User: The target is the YozE SAM-like domain-containing protein from Bacteroidota.

Target sequence: MDSIVEVLNSIKQRPAMYIGRDSISCLKAFLDGWYFRNPTGVVDTDVMNKFQDWTEKKYSTKSSKSWSDILLYNSQDESKALELFFKDFDEFIDNHKLDG

Starting minibinder: HLPPVNLDVEPMTVEEFEKKNPDKWKGFLERQLRANGIEVTPENKAKLKELMVKKFADDPLHFAQVMAVYLAFVAADEAAAQ

Predicted complex (target, then binder):
Amino acid sequence: MDSIVEVLNSIKQRPAMYIGRDSISCLKAFLDGWYFRNPTGVVDTDVMNKFQDWTEKKYSTKSSKSWSDILLYNSQDESKALELFFKDFDEFIDNHKLDG
Amino acid sequence: HLPPVNLDVEPMTVEEFEKKNPDKWKGFLERQLRANGIEVTPENKAKLKELMVKKFADDPLHFAQVMAVYLAFVAADEAAAQ
């Protein structure tokens, strides 16, 4: 069973273990490569599309930037952008009542 | 469940990856086509390669990292299937 939310929760607990450094760019590359492995096996693919839309709204972005580039631009630091990502992703999940 | 992946890799373009890893590249393209319900033909593989070249044109480090992750997960799946 492949869930984006479960993968992100695992990485959140120990980022350096899975992506080697506290970097939003490394997280993005990890998720993209993980998805390419088995796209049809991912049960919650819609969650990142919705997060992309939510992030664009939150930061008033009209560009075609990914959520990772939006947060990196806002934070100006790879590690701070990663911290912001997990904060924003938790807020997004809470607002969409995706508990449990 | 999640294998650790080494993202300290050298930048690599799609064309460089294909040249150095022709069988892995062929397998990657066919996997993506099948996952999207697209017939595996030389024409469709060429179209997908074009999209990948454009997508990663300005970021060979990111492409190299994505492929390293992909290959690590494929290898982990093969090990788990024994």

Expert: All structures here are models, so every effect on binding is a prediction rather than a measurement.

User: What does p.Gln32Val do? In the binder's second helix, Gln32 lies against target Phe36 and hydrogen-bonds to its backbone.

Expert: The replacement is predicted to be deleterious, so the starting design remains the parent. Valine hardly reaches Phe36, and its side chain cannot form a hydrogen bond. Binder Arg31 gains contact with target Arg37, but that apparently does not make up for the loss.

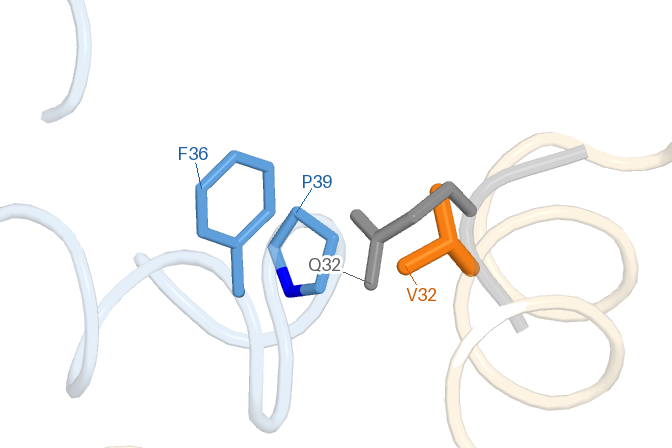
The p.Gln32Val site with target Phe36 and Pro39, showing the old side chain in gray, the new one in orange and target residues in blue. Here and below, any dashes link polar atoms that lie close in one sampled model; only those that persist from model to model count as bonds in the text.

User: How about p.Gln65Asn, in the binder's fourth helix? Gln65 rests on target Ala29.

Expert: This one is predicted to be neutral, and the parent stands. The shorter amide only grazes Ala29, while binder Arg31 again settles against target Arg37. Close contact between position 65 and Ala29 seems to contribute little.

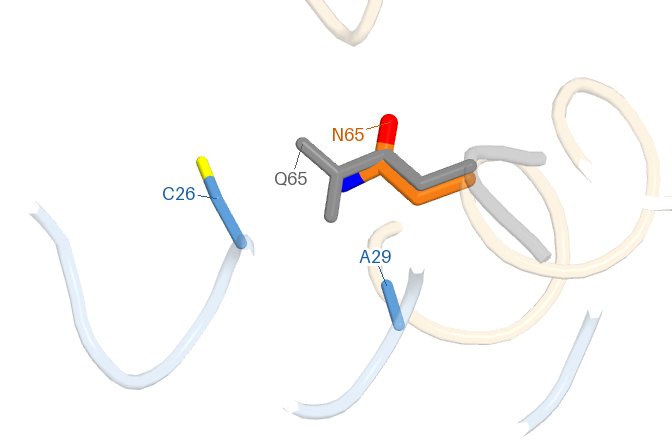
The p.Gln65Asn replacement beside target Cys26 and Ala29.

User: In the same helix, binder His62 touches target Lys28 and Ala29 and hydrogen-bonds to Asp32. What happens with p.His62Trp?

Expert: Predicted affinity stays about level, so His62 is retained. Tryptophan gives up Lys28 but keeps Ala29 and the bond to Asp32, and the contact between binder Arg31 and target Arg37 appears here too. Both rings can donate a hydrogen bond from an NH group, which may make them interchangeable.

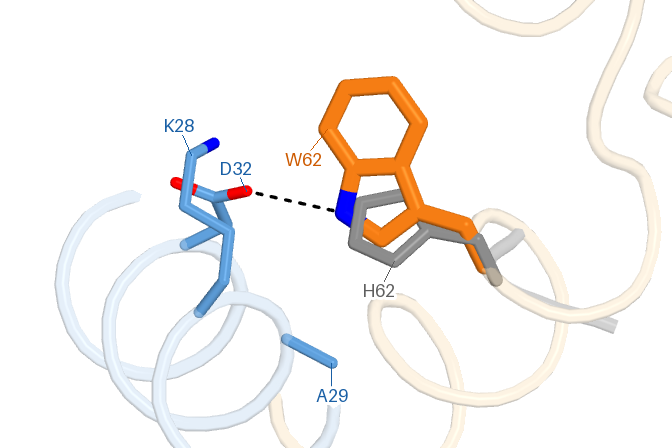
The p.His62Trp replacement with target Lys28, Ala29 and Asp32.

User: What about p.Pro4Gly? Pro4 sits in the binder's N-terminal loop and just brushes target Met17 and Tyr18.

Expert: The mutant is predicted to bind better and becomes the parent. Glycine makes no more contact than proline does, but neighboring Val5 now forms a backbone-to-backbone hydrogen bond with target Tyr18. Proline's ring restricts the chain, so removing it probably lets the loop adopt the shape this bond requires.

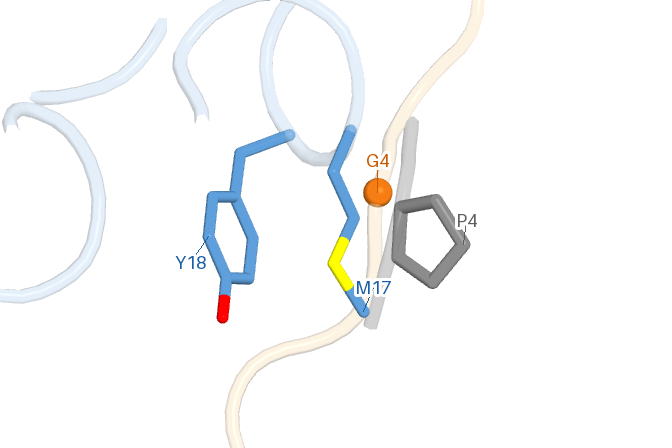
The p.Pro4Gly replacement near target Met17 and Tyr18.

User: With Gly4 in place, what comes of p.Lys24Glu? Lys24, in the binder's second helix, has no lasting contact with the target.

Expert: The charge reversal is predicted to be neutral and is not carried forward. Glutamate also stays clear of the target, which likely explains why the sign of the charge matters so little.

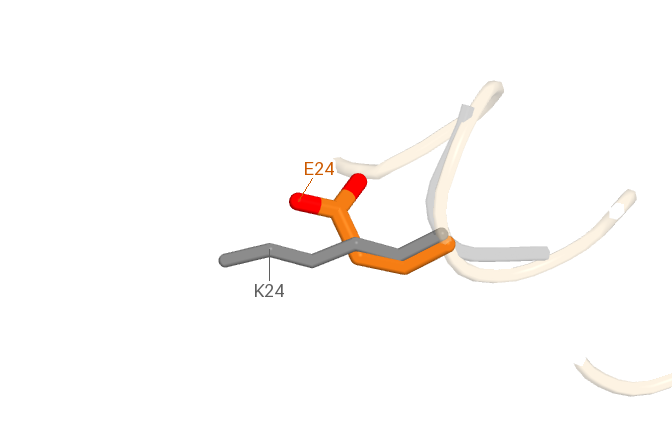
The p.Lys24Glu replacement, with no target residue near enough to be drawn.

User: Binder Val69, in the fourth helix, sits against target Phe30 and Gly33. How does p.Val69Ile fare?

Expert: Predicted affinity falls, and Val69 stays. Isoleucine touches the same residues, but binder Val5 loses both its backbone bond to target Tyr18 and its contact with Phe30. The space seems to be full already, so even one extra carbon may dislodge the loop that shares Phe30.

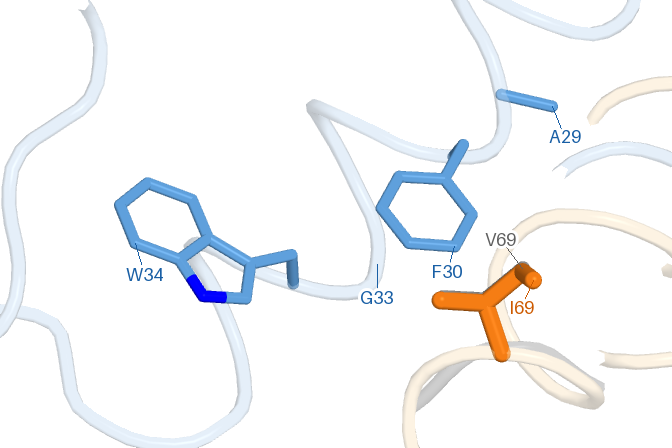
The p.Val69Ile replacement among target Ala29, Phe30, Gly33 and Trp34.

User: What does p.Gln32Tyr do? It puts a ring where the binder's glutamine contacts target Phe36 and bonds to its backbone.

Expert: It is predicted to bind worse than the parent, which is kept. Tyrosine lies against Phe36 and reaches target Pro39, yet the hydrogen bond is gone. Added nonpolar contact appears to be a poor exchange for that bond.

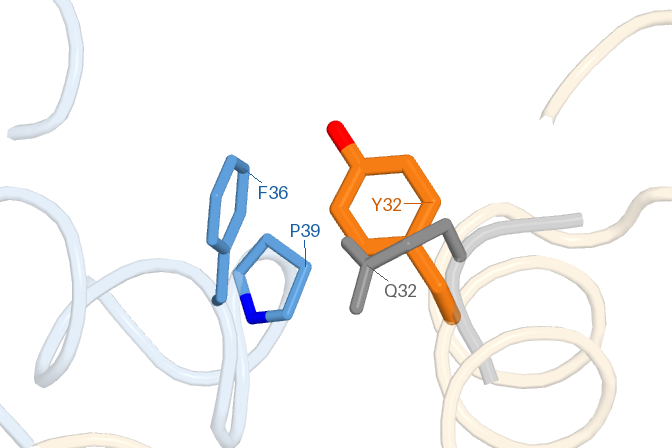
The p.Gln32Tyr replacement next to target Phe36 and Pro39.

User: And p.Tyr70Thr? From the binder's fourth helix, Tyr70 covers target Gly33, Phe36 and Arg37.

Expert: Predicted affinity falls sharply, so the parent keeps Tyr70. Threonine hydrogen-bonds to the Gly33 backbone and still touches Phe36, which binder Phe56 now contacts as well. However, position 70 no longer reaches target Arg37, and binder Arg31 loses its bond to that residue's backbone. A small side chain probably cannot replace the ring's broad surface.

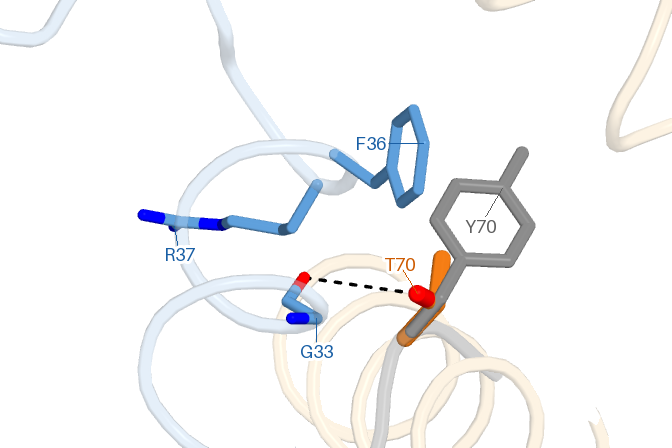
The p.Tyr70Thr replacement with target Gly33, Phe36 and Arg37.

User: How does p.Gln32Val behave in the Gly4 parent, where Gln32 still meets target Phe36 and bonds to its backbone?

Expert: Here it is predicted to be strongly deleterious, and it is again dropped. Valine does sit against Phe36 this time, and binder Asp77 gains close contact with target Arg37, but the hydrogen bond is missing. That loss is the likely cause in both backgrounds, though the contacts do not explain why the penalty is larger here.

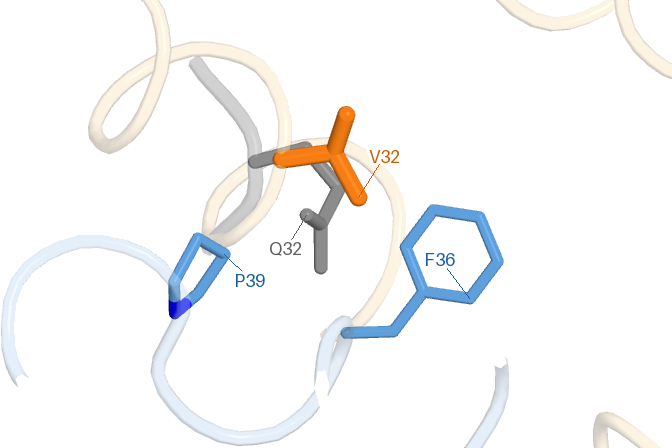
The p.Gln32Val replacement in the Gly4 parent, with target Phe36 and Pro39.

User: What about p.Gln65Met, at the binder glutamine that leans on target Ala29?

Expert: Predicted affinity is essentially unchanged, and so is the parent. Methionine keeps the Ala29 contact. It is flexible and close to glutamine in size, which suggests that this site can do without a polar tip.

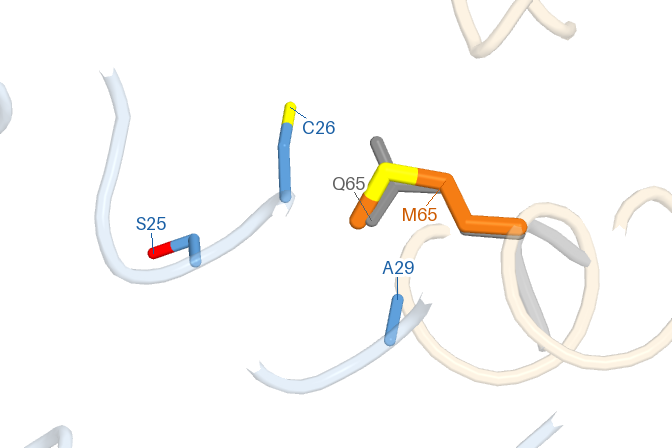
The p.Gln65Met replacement near target Ser25, Cys26 and Ala29.

User: Asp8, in the binder's N-terminal loop, forms a salt bridge with target Arg21. What is the effect of p.Asp8Ser?

Expert: The effect is predicted to be neutral, and Asp8 remains. Serine loses the salt bridge and makes no persistent contact in its place. A charge pair between loops may add little because water competes for both partners.

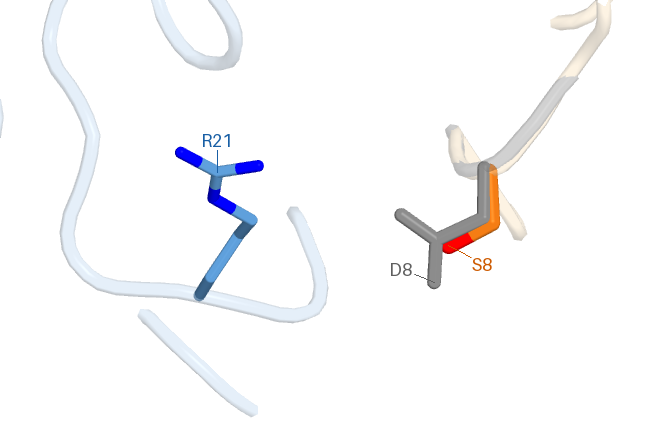
The p.Asp8Ser replacement opposite target Arg21.

User: How does p.Tyr70Arg compare with the parent, whose tyrosine spans target Gly33, Phe36 and Arg37?

Expert: This mutant is predicted to bind much worse and is set aside. Arginine holds on to Phe36 alone, and it puts a positive charge near target Arg37. Since uncharged threonine also does badly, the shared cause is more likely the missing ring and its contact with Arg37.

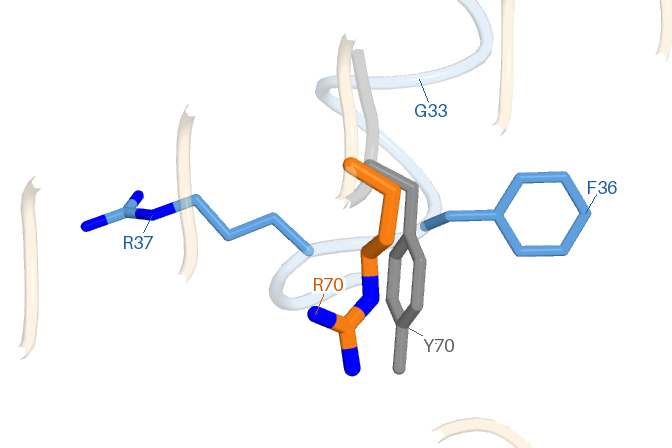
The p.Tyr70Arg replacement with target Gly33, Phe36 and Arg37.

User: What if p.Gln65Ile replaces the binder's glutamine over target Ala29?

Expert: That is predicted to be deleterious, leaving the parent as it is. Isoleucine still meets Ala29, but the binder's loop loosens: Val5 loses its bond to target Tyr18 and its contact with Phe30, and Leu7 leaves target Cys26. Because methionine is tolerated, the trouble is probably branching next to the backbone rather than hydrophobicity.

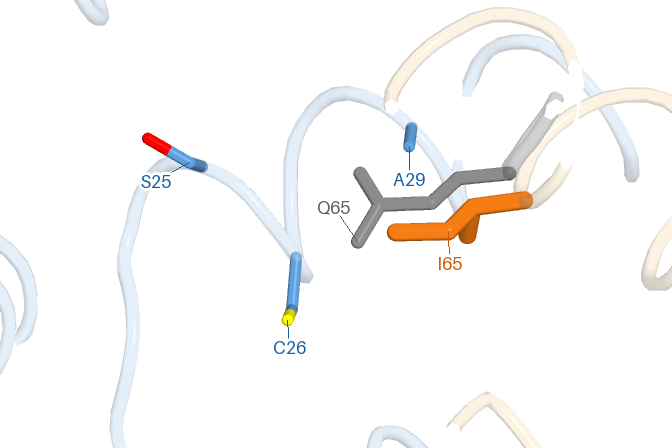
The p.Gln65Ile replacement beside target Ser25, Cys26 and Ala29.

User: And p.Gln65Tyr, at that same contact with target Ala29?

Expert: Predicted affinity falls steeply, so Gln65 stays. Tyrosine touches target Cys26 as well as Ala29 and hydrogen-bonds to Arg21, yet binder Val5 loses its backbone bond to Tyr18. The bulky ring plausibly crowds the loop, as isoleucine seems to, although the contacts alone do not account for so large a drop.

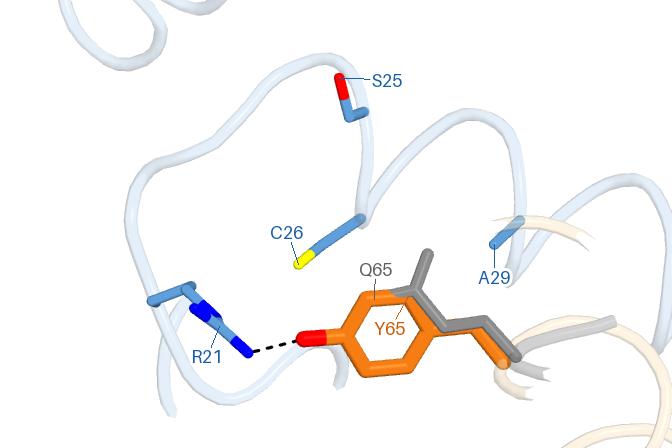
The p.Gln65Tyr replacement with target Arg21, Ser25, Cys26 and Ala29.

User: What does p.Gln32Asp do, given the binder glutamine's contact with target Phe36 and its bond to that backbone?

Expert: The mutant is predicted to bind worse and is not adopted. Aspartate scarcely touches Phe36 and makes no hydrogen bond to it. It is shorter than glutamine and, like valine and tyrosine, lacks the amide NH2 that probably donates to the backbone carbonyl.

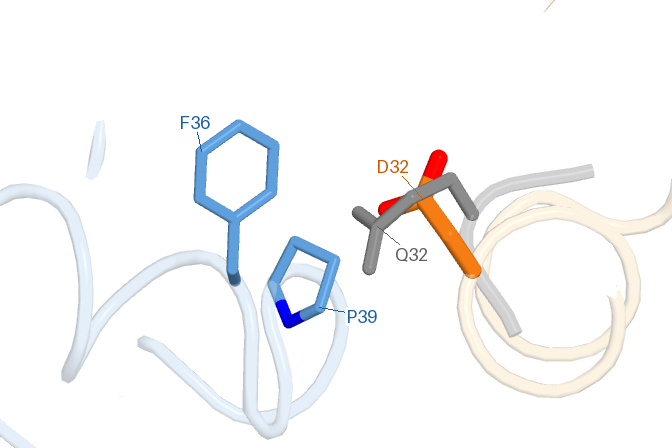
The p.Gln32Asp replacement near target Phe36 and Pro39.

User: Binder Phe73, in the fourth helix, lies against target Phe30, Trp34 and Arg37. What about p.Phe73Leu?

Expert: It is predicted to be beneficial, and this mutant becomes the parent. Leucine keeps Trp34 and Arg37 while letting go of Phe30. A smaller hydrophobic side chain may fit this crowded patch more easily, but the contacts do not establish the reason.

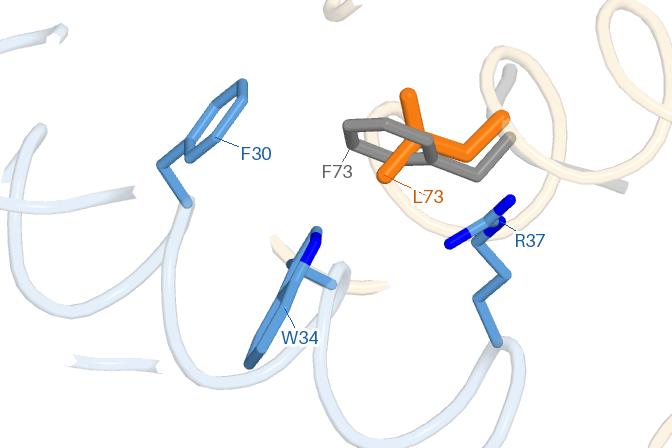
The p.Phe73Leu replacement with target Phe30, Trp34 and Arg37.

User: Which design is best overall?

Expert: The one carrying p.Pro4Gly and p.Phe73Leu. It is predicted to bind far better than the starting design, and its interface is modeled with confidence.

Final sequence: HLPGVNLDVEPMTVEEFEKKNPDKWKGFLERQLRANGIEVTPENKAKLKELMVKKFADDPLHFAQVMAVYLALVAADEAAAQ

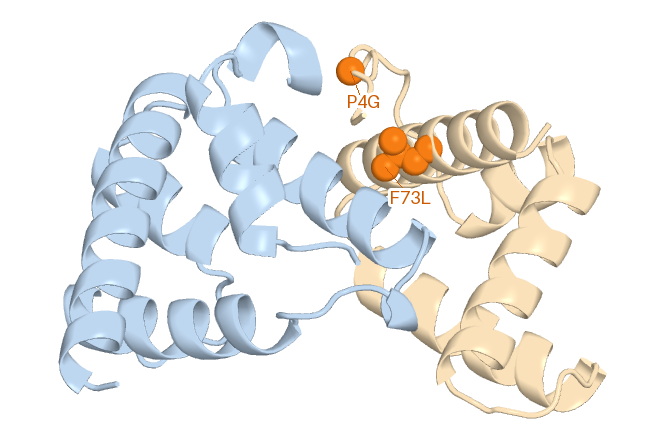
The whole final complex, with the target in pale blue, the binder in pale orange and the side chains that differ from the start as orange spheres.

User: What does this target want from a binder?

Expert: The predictions favor a firm hold on target Phe36 and Arg37. That calls for glutamine at binder position 32, to bond to the Phe36 backbone, and tyrosine's broad ring at 70. Binder Phe28, Met52 and Val66 also surround Phe36, while Arg31 and Asp77 make polar links to Arg37, though none of these is tested by replacement.

Around target Phe30, Gly33 and Trp34, the models prefer modest hydrophobic side chains, with valine over isoleucine at binder position 69 and leucine over phenylalanine at 73. They also favor glycine over proline at 4, apparently so that Val5 can bond to the backbone of target Tyr18.

Other binder positions look more forgiving. Position 62 accepts histidine or tryptophan as a donor to target Asp32, and 65 accepts glutamine, asparagine or methionine. The salt bridge from Asp8 and the positive charge at 24 appear dispensable.

The changes to avoid, by these predictions, are losing the amide at 32, losing the ring at 70, and placing isoleucine or tyrosine at 65 or extra bulk at 69, where new packing seems to come at the expense of the N-terminal loop.